Designing a minibinder against calexcitin

The starting design is a 64-residue minibinder that lays two strands across the helices of calexcitin, a calcium-binding protein from Lophotrochozoa. Structures and binding outcomes here all come from prediction, not measurement.

Target: MAAHQLSDFQRNKILRVFNTFYDCNHDGVIEWDDFELAIKKICNLHSWPTDGKKHNEARATLKLIWDGLRKYADENEDEQVTKEEWLKMWAECVKSVEKGESLPEWLTKYMNFMFDVNDTSGDNIIDKHEYSTVYMSYGIPKSDCDAAFDTLSDGGKTMVTREIFARLWTEYFVSNDRGAKGNHLFGTLKL

Starting design: QLSPQQREIVERVLRPLDKAPEDALVTFVIRVGGKLYIDAATKKDAGNEEAFAREIAAEALRAQ

Folding the sequences together gives this model.
Amino acid sequence: MAAHQLSDFQRNKILRVFNTFYDCNHDGVIEWDDFELAIKKICNLHSWPTDGKKHNEARATLKLIWDGLRKYADENEDEQVTKEEWLKMWAECVKSVEKGESLPEWLTKYMNFMFDVNDTSGDNIIDKHEYSTVYMSYGIPKSDCDAAFDTLSDGGKTMVTREIFARLWTEYFVSNDRGAKGNHLFGTLKL
Amino acid sequence: QLSPQQREIVERVLRPLDKAPEDALVTFVIRVGGKLYIDAATKKDAGNEEAFAREIAAEALRAQ
């Protein structure tokens, strides 16, 4: 069986996440410094004080996520994850998930973390304002955030609960269907 | 009564649920033909796991 399983569409979606959300300092690799920048961004976005309870919880969670990602993707153990290592890890993950394996624990932790960051009100539902606030901070235009949320929520008819978010999250990473709603989980996808 | 395809889906749902903590969110990815059916639930919300797994199988096949 060929080692390659990702279509160009899947590959491009996965690289978009690398470039937009993981490689925060744009040095071409993912490393702990990128997670430190993410902590600062999230705390600044929500006005969480440095060394406060929420800051410390976010840091602890992101450390677990980083340790898990590094274990799956950092082949040469230099504490850096390159684009090639990222893509290889995802090709194997998609193959494994299609056989009925679970998502890697670090990815599930990251999904839950992102849901919690979005759900500022703590009511277990992400609204449009909460969604757009987060993704605009990553440089995604407001119009793309608003349009994406309308797609994700079926024009407001579907509440974006943790279960719905998990479906959309998983769909983004594993689906090859250009029509899938989850393609727009991180803003309107323009691939 | 279950087809081989339905039985396979049921087993794929039951396996991760059996091992999950009560409140852990479990995600299911099921390929039916050329399409993926994706769902998520906690063990607590699944309730009767066999009944839940049969419903997921029905939904996955219906989504085709």
């Amino acid at each position: 069986m060929a080692a390659h399983q990702l279509s160009d569409f899947q590959r491009n979606k996965i690289l978009r996440v690398f470039n937009t959300f993981y490689d925060c300092n744009h040095d071409g690799v993912i490393e702990w410094d990128d997670f430190e920048l993410a902590i600062k961004k999230i705390c600044n976005l929500h006005s969480w004080p440095t060394d406060g309870k929420k800051h410390n919880e976010a840091r602890a969670t992101l450390k677990l996520i980083w340790d898990g990602l590094r274990k799956y993707a950092d082949e040469n153990e230099d504490e850096q994850v390159t684009k090639e290592e990222w893509l290889k890890m995802w090709a194997e993950c998609v193959k494994s998930v299609e056989k009925g394996e679970s998502l890697p624990e670090w990815l599930t932790k990251y999904m839950n973390f992102m849901f919690d960051v979005n759900d500022t009100s703590g009511d277990n539902i992400i609204d449009k304002h909460e969604y757009s606030t987060v993704y605009m901070s990553y440089g995604i235009p407001k119009s793309d955030c608003d349009a994406a949320f309308d797609t994700l929520s079926d024009g407001g008819k579907t509440m974006v609960t943790r279960e719905i978010f998990a479906r959309l999250w998983t769909e983004y990473f594993v689906s090859n269907d250009r029509g899938a709603k989850g393609n727009h989980l991180f803003g309107t996808l323009k691939l | 009564q279950l087809s081989p395809q339905q039985r396979e889906i049921v087993e794929r749902v039951l396996r991760p649920l059996d091992k999950a903590p009560e409140d852990a969110l479990v995600t299911f990815v099921i390929r039916v033909g050329g399409k993926l059916y994706i769902d998520a639930a906690t063990k607590k919300d699944a309730g009767n796991e066999e009944a839940f797994a049969r419903e997921i199988a029905a939904e996955a096949l219906r989504a085709q």

Residue numbers up to 64 refer to the binder, higher ones to the target. The binder's first strand carries Leu25, Thr27, Val29 and Arg31, and its second carries Leu36, Ile38 and Asp39. Its first helix reaches target Glu98 through Arg12. Each round modifies the best design so far, called the parent.

1. Q: What are valine 29 to threonine and aspartate 45 to alanine likely to do to binding? A: Likely diminish it greatly. The variant has no reliable pose. Val29 rests on target Val97, a greasy contact that a hydroxyl may spoil. Removing the charge of loop residue Asp45, near target Glu163, looks helpful, but the effects cannot be separated. The parent stays.

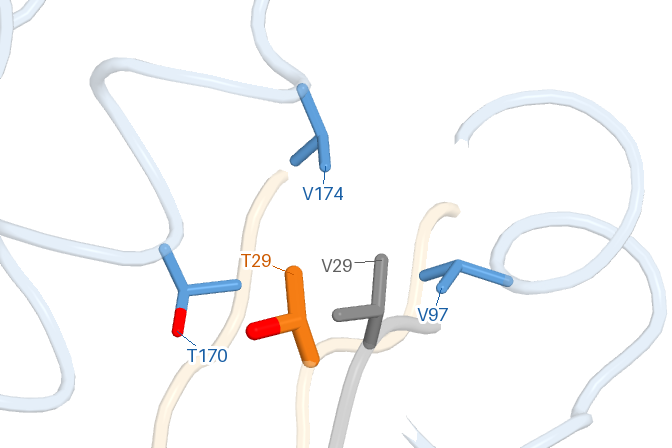
Valine 29 to threonine, overlaid on the parent's pose near Val97, with old side chain gray, new orange and target residues blue. In every panel, a dashed line is a polar contact in that particular model; a bond that most other predictions lack is treated as absent in the text.

2. Q: Are threonine 27 to asparagine and aspartate 39 to glutamine a help, a hindrance or neither? A: A predicted hindrance, and both are dropped. In the parent, Thr27 lies against target Leu103 and Thr170, while Asp39 forms a salt bridge with Arg167. The variant's placement is uncertain, and either change could be responsible.

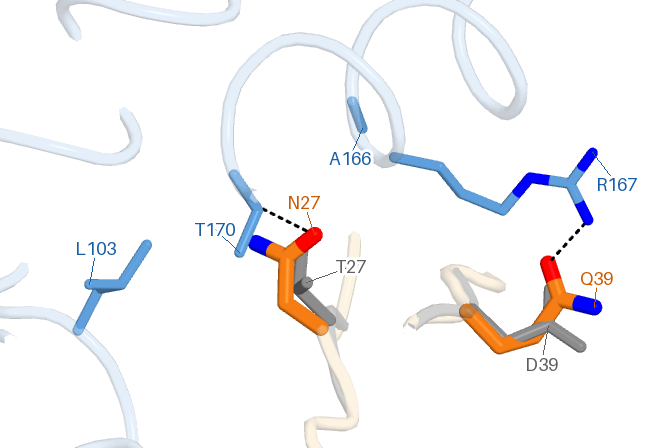
Threonine 27 to asparagine and aspartate 39 to glutamine, with target Leu103, Arg167 and Thr170.

3. Q: Suppose we introduce leucine 25 to valine and valine 29 to leucine. What happens? A: Predicted binding decreases sharply, and no clear pose emerges. Leu25 nestles against target Met111, Arg162, Glu163 and Ala166, and Val29 meets Val97. Both positions stay hydrophobic, so shape may be the problem. Neither change is kept.

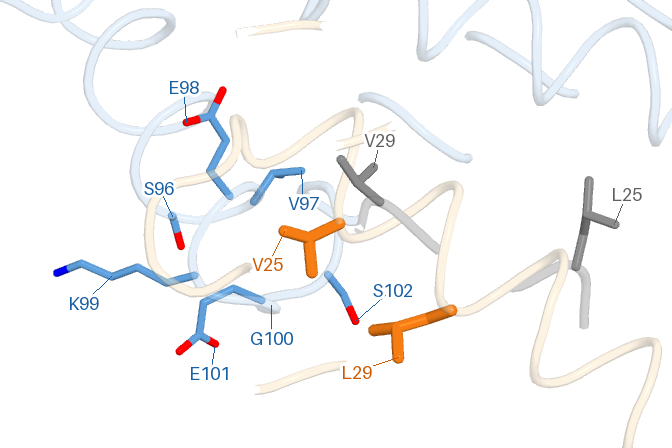
Leucine 25 to valine and valine 29 to leucine, overlaid on the parent's pose, with target Ser96 through Ser102.

4. Q: How does leucine 25 to phenylalanine change binding? A: It severely erodes predicted binding, leaving no dependable pose. The rigid ring probably fits poorly where leucine sits among target Met111, Arg162, Glu163 and Ala166. Leucine stays.

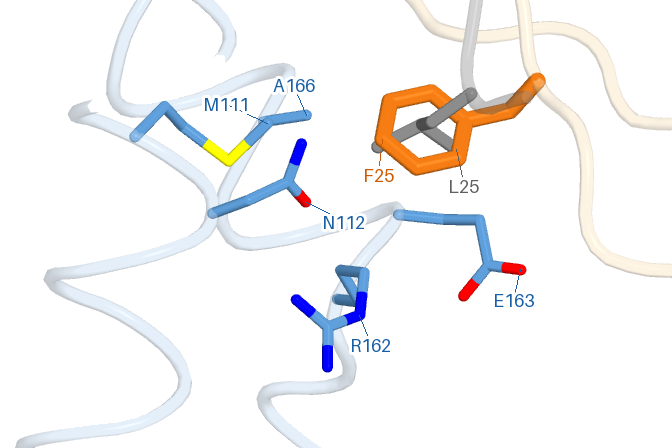
Leucine 25 to phenylalanine, with target Met111, Arg162, Glu163 and Ala166.

5. Q: With glutamine 5 to arginine and aspartate 39 to serine, variant and parent bind about equally. True or false? A: False; the variant is predicted to bind far worse and is discarded. It cannot be placed reliably. Helix residue Gln5 has no lasting target contact, which casts suspicion on short Ser39 opposite target Arg167, without proving it.

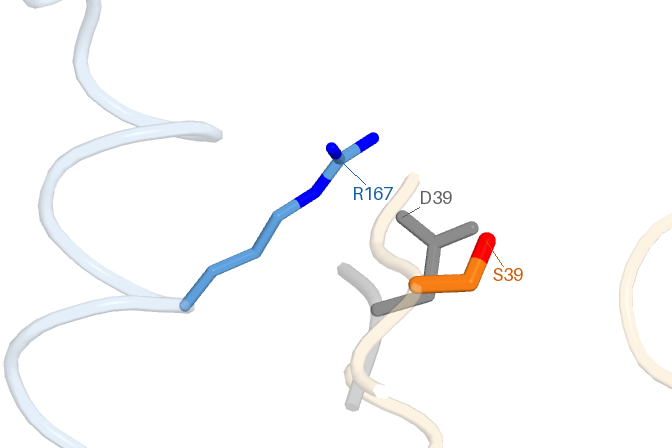
Aspartate 39 to serine, overlaid on the parent's pose, with target Arg167.

6. Q: If the binder carried threonine 27 to tyrosine and aspartate 39 to serine, would binding strengthen? A: No, it is expected to weaken greatly, so the parent stands. The pose is again unresolved. Tyrosine may crowd target Leu103 and Thr170, but Ser39 also appears in the previous round's loss.

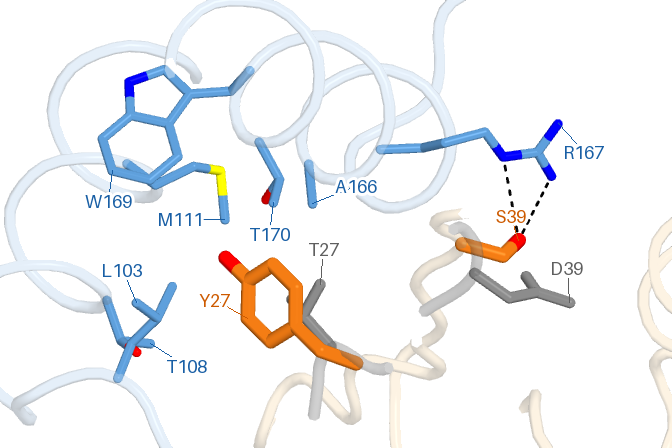
Threonine 27 to tyrosine and aspartate 39 to serine, with target Leu103, Arg167 and Thr170.

7. Q: What is proline 16 to glutamine likely to do to binding? A: Likely enhance it, and this variant becomes the parent. Pro16, in the first helix, only grazes target Ser102. Glutamine hydrogen-bonds to that serine and rests on Gly100, while binder Leu36 gains contact with Ser175. A longer, polar side chain seems to suit this target loop.

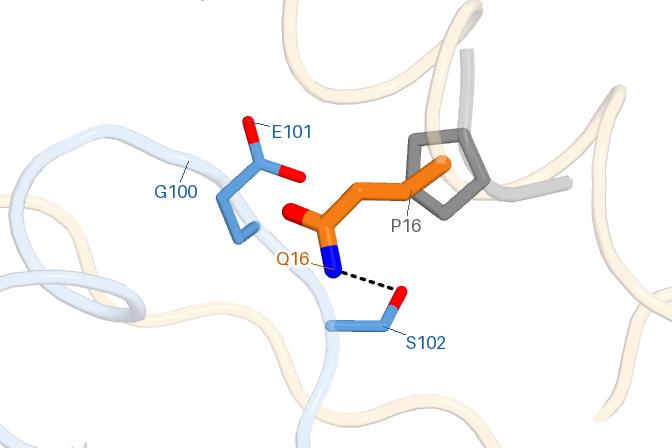
Proline 16 to glutamine, with target Gly100, Glu101 and Ser102.

8. Q: What is the verdict on lysine 19 to methionine with isoleucine 38 to leucine? A: A major predicted hindrance, with no trustworthy pose, and the parent stays. Helix residue Lys19 merely brushes target Glu101, whereas Ile38 sits against Arg167, Thr170 and Glu171. Losing isoleucine's strand-friendly branching is a plausible cause, though not an isolated one.

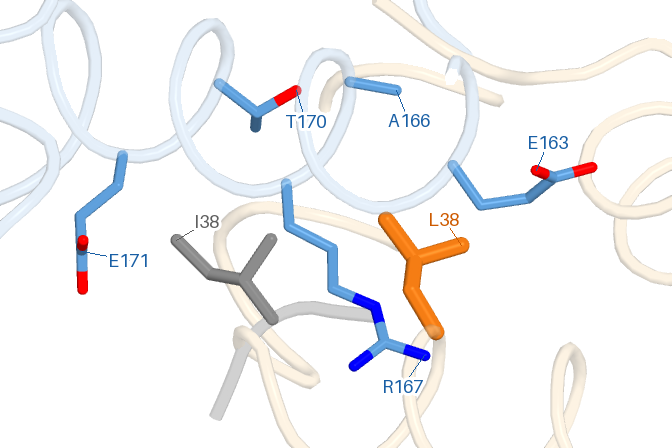
Isoleucine 38 to leucine, overlaid on the parent's pose, with target Arg167, Thr170 and Glu171.

9. Q: What happens if we introduce arginine 12 to tyrosine? A: Predicted binding decreases steeply, so arginine stays. Arg12 hydrogen-bonds to the backbone of target Glu98; tyrosine instead leans on Gly100. Binder Gln16 gains a bond to Gly100's backbone, but the Thr27–Leu103 and Leu36–Ser175 contacts vanish. Arginine's long reach probably helps seat the binder.

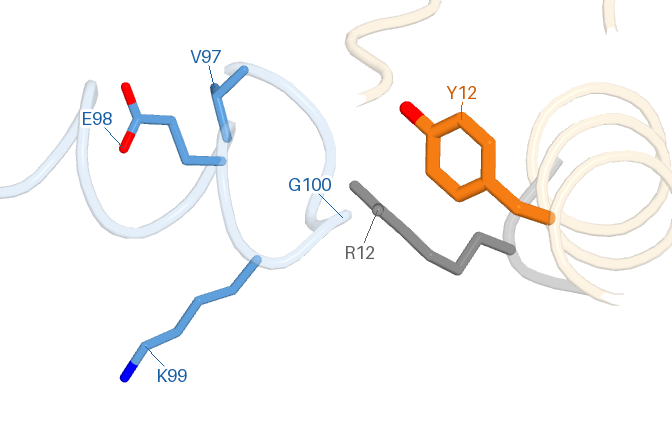
Arginine 12 to tyrosine, with target Val97 through Gly100.

10. Q: How do arginine 31 to phenylalanine and isoleucine 38 to glutamate change binding? A: They badly erode predicted binding and are dropped. No convincing pose remains. Phenylalanine cannot replace Arg31's salt bridge with target Glu98, and glutamate puts negative charge where Ile38 meets Glu171. Either could hurt.

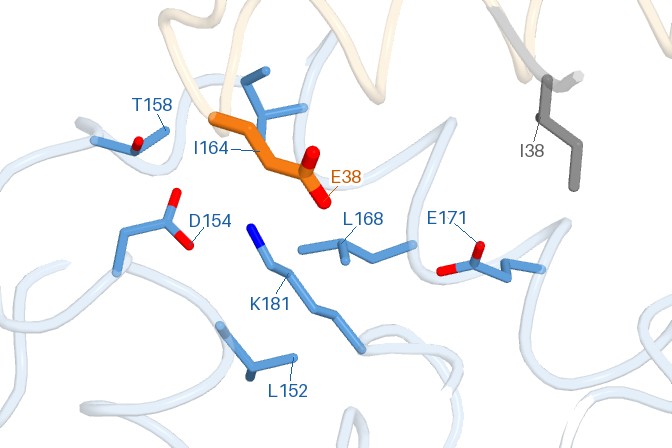
Isoleucine 38 to glutamate, overlaid on the parent's pose, with target residues including Ile164, Leu168 and Glu171.

11. Q: Leucine 36 to histidine with aspartate 39 to asparagine leaves binding about equal. True or false? A: False; the variant is predicted to bind better and becomes the parent. Leu36 touches target Val174 and Ser175; histidine keeps Val174 and adds packing and a hydrogen bond with Glu98. Asn39 replaces the Arg167 salt bridge with a hydrogen bond, and binder Leu25 leaves Met111. Histidine's polar ring plausibly suits this mixed surface, but the credit belongs to the pair.

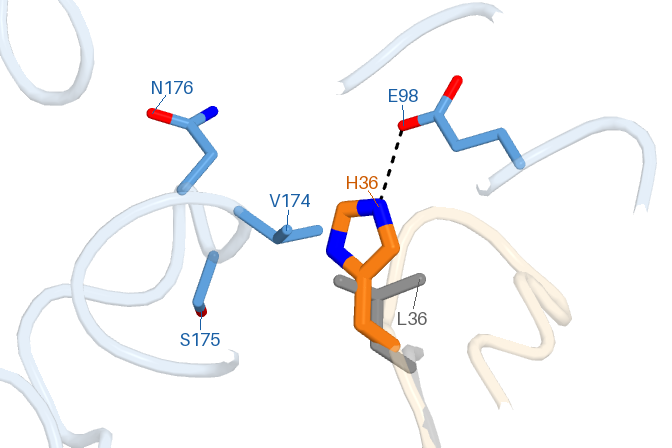
Leucine 36 to histidine, with target Glu98, Val174 and Ser175.

12. Q: Would threonine 27 to glutamine and asparagine 39 to aspartate strengthen binding? A: No, modelled binding weakens greatly, the pose becomes doubtful, and neither is kept. Asn39 bonds to target Arg167, but so does aspartate in earlier parents. That points tentatively to Gln27, perhaps too long where threonine meets Leu103.

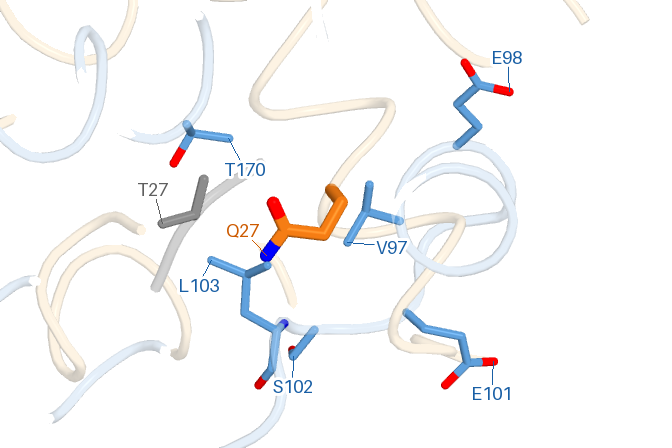
Threonine 27 to glutamine, overlaid on the parent's pose, with target Leu103 and Thr170.

13. Q: What are glutamine 16 to threonine and isoleucine 38 to glutamine likely to do? A: Likely diminish binding considerably, so the parent holds. The variant finds no settled position. Threonine may fall short of target Gly100 and Ser102, while glutamine puts a polar amide where isoleucine packs against Arg167, Thr170 and Glu171.

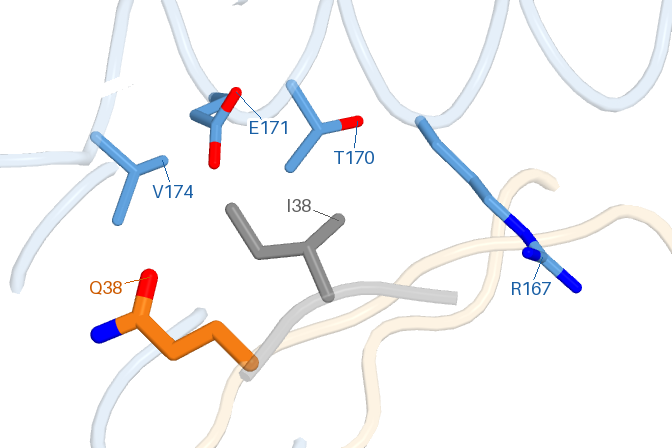
Isoleucine 38 to glutamine, with target Arg167, Thr170, Glu171 and Val174.

14. Q: Do valine 29 to tyrosine and alanine 40 to lysine help, hinder or do neither? A: They are predicted to hinder greatly and are set aside. The pose is unreliable. Tyrosine adds bulk against target Val97. Second-strand Ala40 skims Glu163, Ala166 and Arg167, where lysine could be crowded or repelled by the arginine.

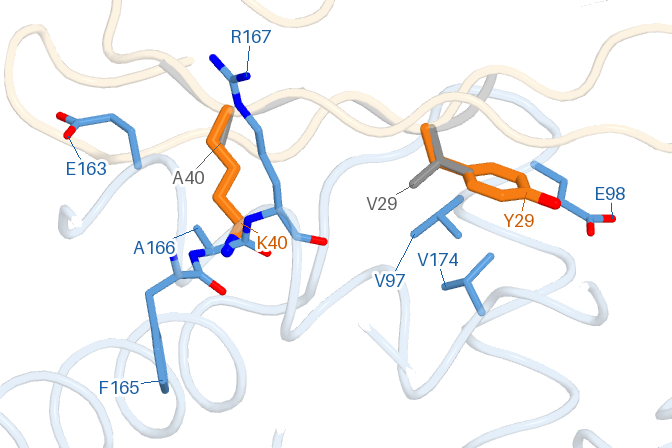
Valine 29 to tyrosine and alanine 40 to lysine, overlaid on the parent's pose, with target Val97, Glu163 and Arg167.

15. Q: Suppose we introduce alanine 41 to valine and threonine 42 to tyrosine. What happens? A: Predicted binding increases, giving a new parent. Neither original second-strand residue steadily touches the target, nor does Val41, but Tyr42 reaches Glu163. Binder Ile38 gains Val174, and Ala40's backbone hydrogen-bonds to Arg167. The Leu25–Ala166 and Thr27–Leu103 contacts and the Arg31–Glu98 salt bridge are lost. Tyrosine may extend the interface while valine steadies the strand; neither is tested alone.

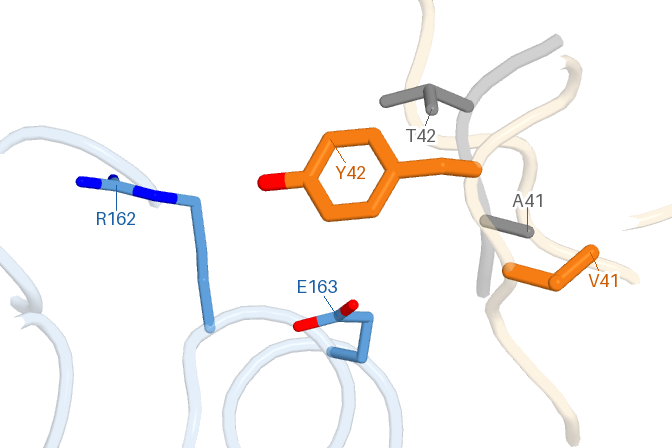
Alanine 41 to valine and threonine 42 to tyrosine, with target Arg162 and Glu163.

16. Q: How does asparagine 39 to valine change binding? A: It leaves predicted binding about as is, and asparagine stays. Valine only brushes target Arg167, losing the hydrogen bond. Binder Ala40 trades its backbone bond to Arg167 for contact with Glu163, and Ile38 leaves Val174. These bonds appear dispensable here, though the contacts do not explain why.

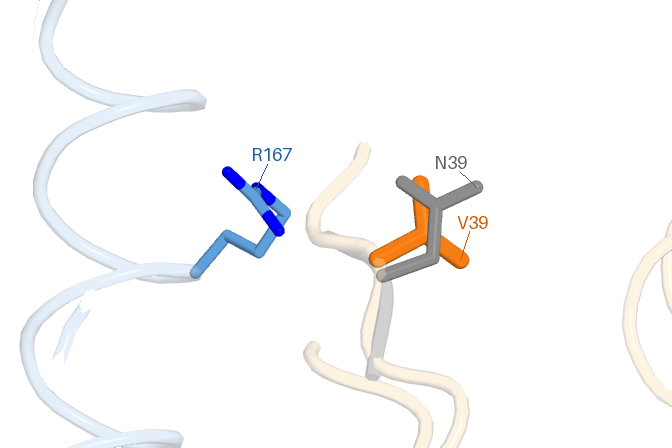
Asparagine 39 to valine, with target Arg167.

17. Q: With arginine 12 to glutamine and isoleucine 38 to glutamine, binding is about equal. True or false? A: False; predicted binding is far worse, without a credible pose, and the parent remains. Gln12 may not reach target Glu98 and Lys99 as arginine does, and Gln38 makes the contact with Arg167, Thr170, Glu171 and Val174 polar. Either may be costly.

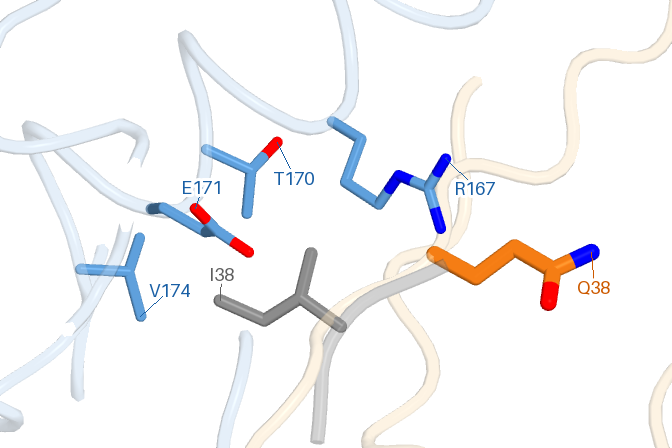
Isoleucine 38 to glutamine, with target Arg167, Thr170, Glu171 and Val174.

18. Q: If the binder carried glutamine 16 to alanine and isoleucine 38 to valine, would binding strengthen? A: No, it is expected to weaken, so both are dropped. Ala16 loses target Gly100. Val38 keeps Arg167, Thr170 and Glu171 but loses Val174. Binder Arg31 regains its Glu98 salt bridge, apparently too little to offset two shorter side chains.

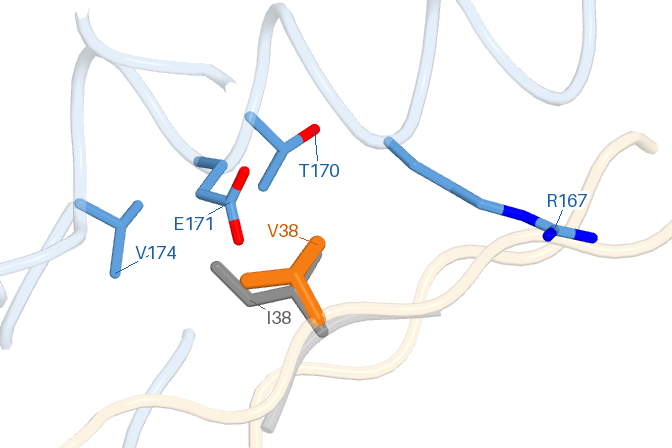
Isoleucine 38 to valine, with target Arg167, Thr170, Glu171 and Val174.

The best design comes from round 15 and carries Gln16, His36, Asn39, Val41 and Tyr42. Its modelled interface is confident, and its predicted binding is far better than the starting design's.

Final design: QLSPQQREIVERVLRQLDKAPEDALVTFVIRVGGKHYINAVYKKDAGNEEAFAREIAAEALRAQ

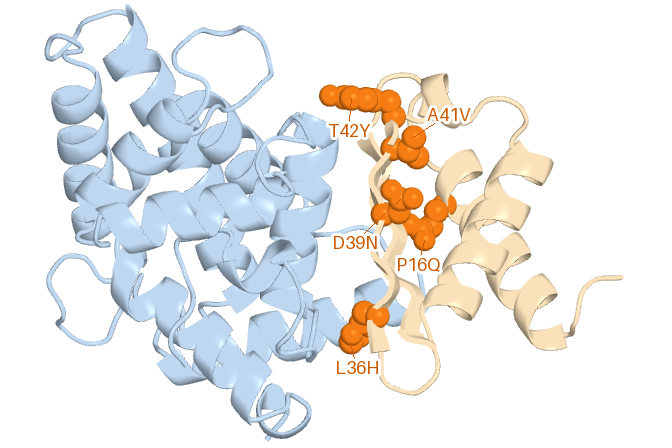
The final complex, target pale blue and binder pale orange, with side chains that differ from the start as orange spheres.

For this target, the predictions favor modestly sized strand residues: Leu25 against target Arg162 and Glu163, Thr27 against Thr170, Val29 against Val97, and Ile38 across Arg167, Thr170, Glu171 and Val174. Every variant altering these fares worse, although only position 25 is tested alone.

Around this core, they favor long polar side chains on the binder's helix: Arg12 for the backbone of target Glu98, and Gln16 for the Gly100 loop. His36 bridges Glu98 and Val174, and Tyr42 covers Glu163, each arriving with a partner substitution. Position 39 needs no charge, accepting asparagine or valine. They argue against aromatic rings at 12 and 25 and, less firmly, against added bulk at 27 and 29 or polar side chains at 38.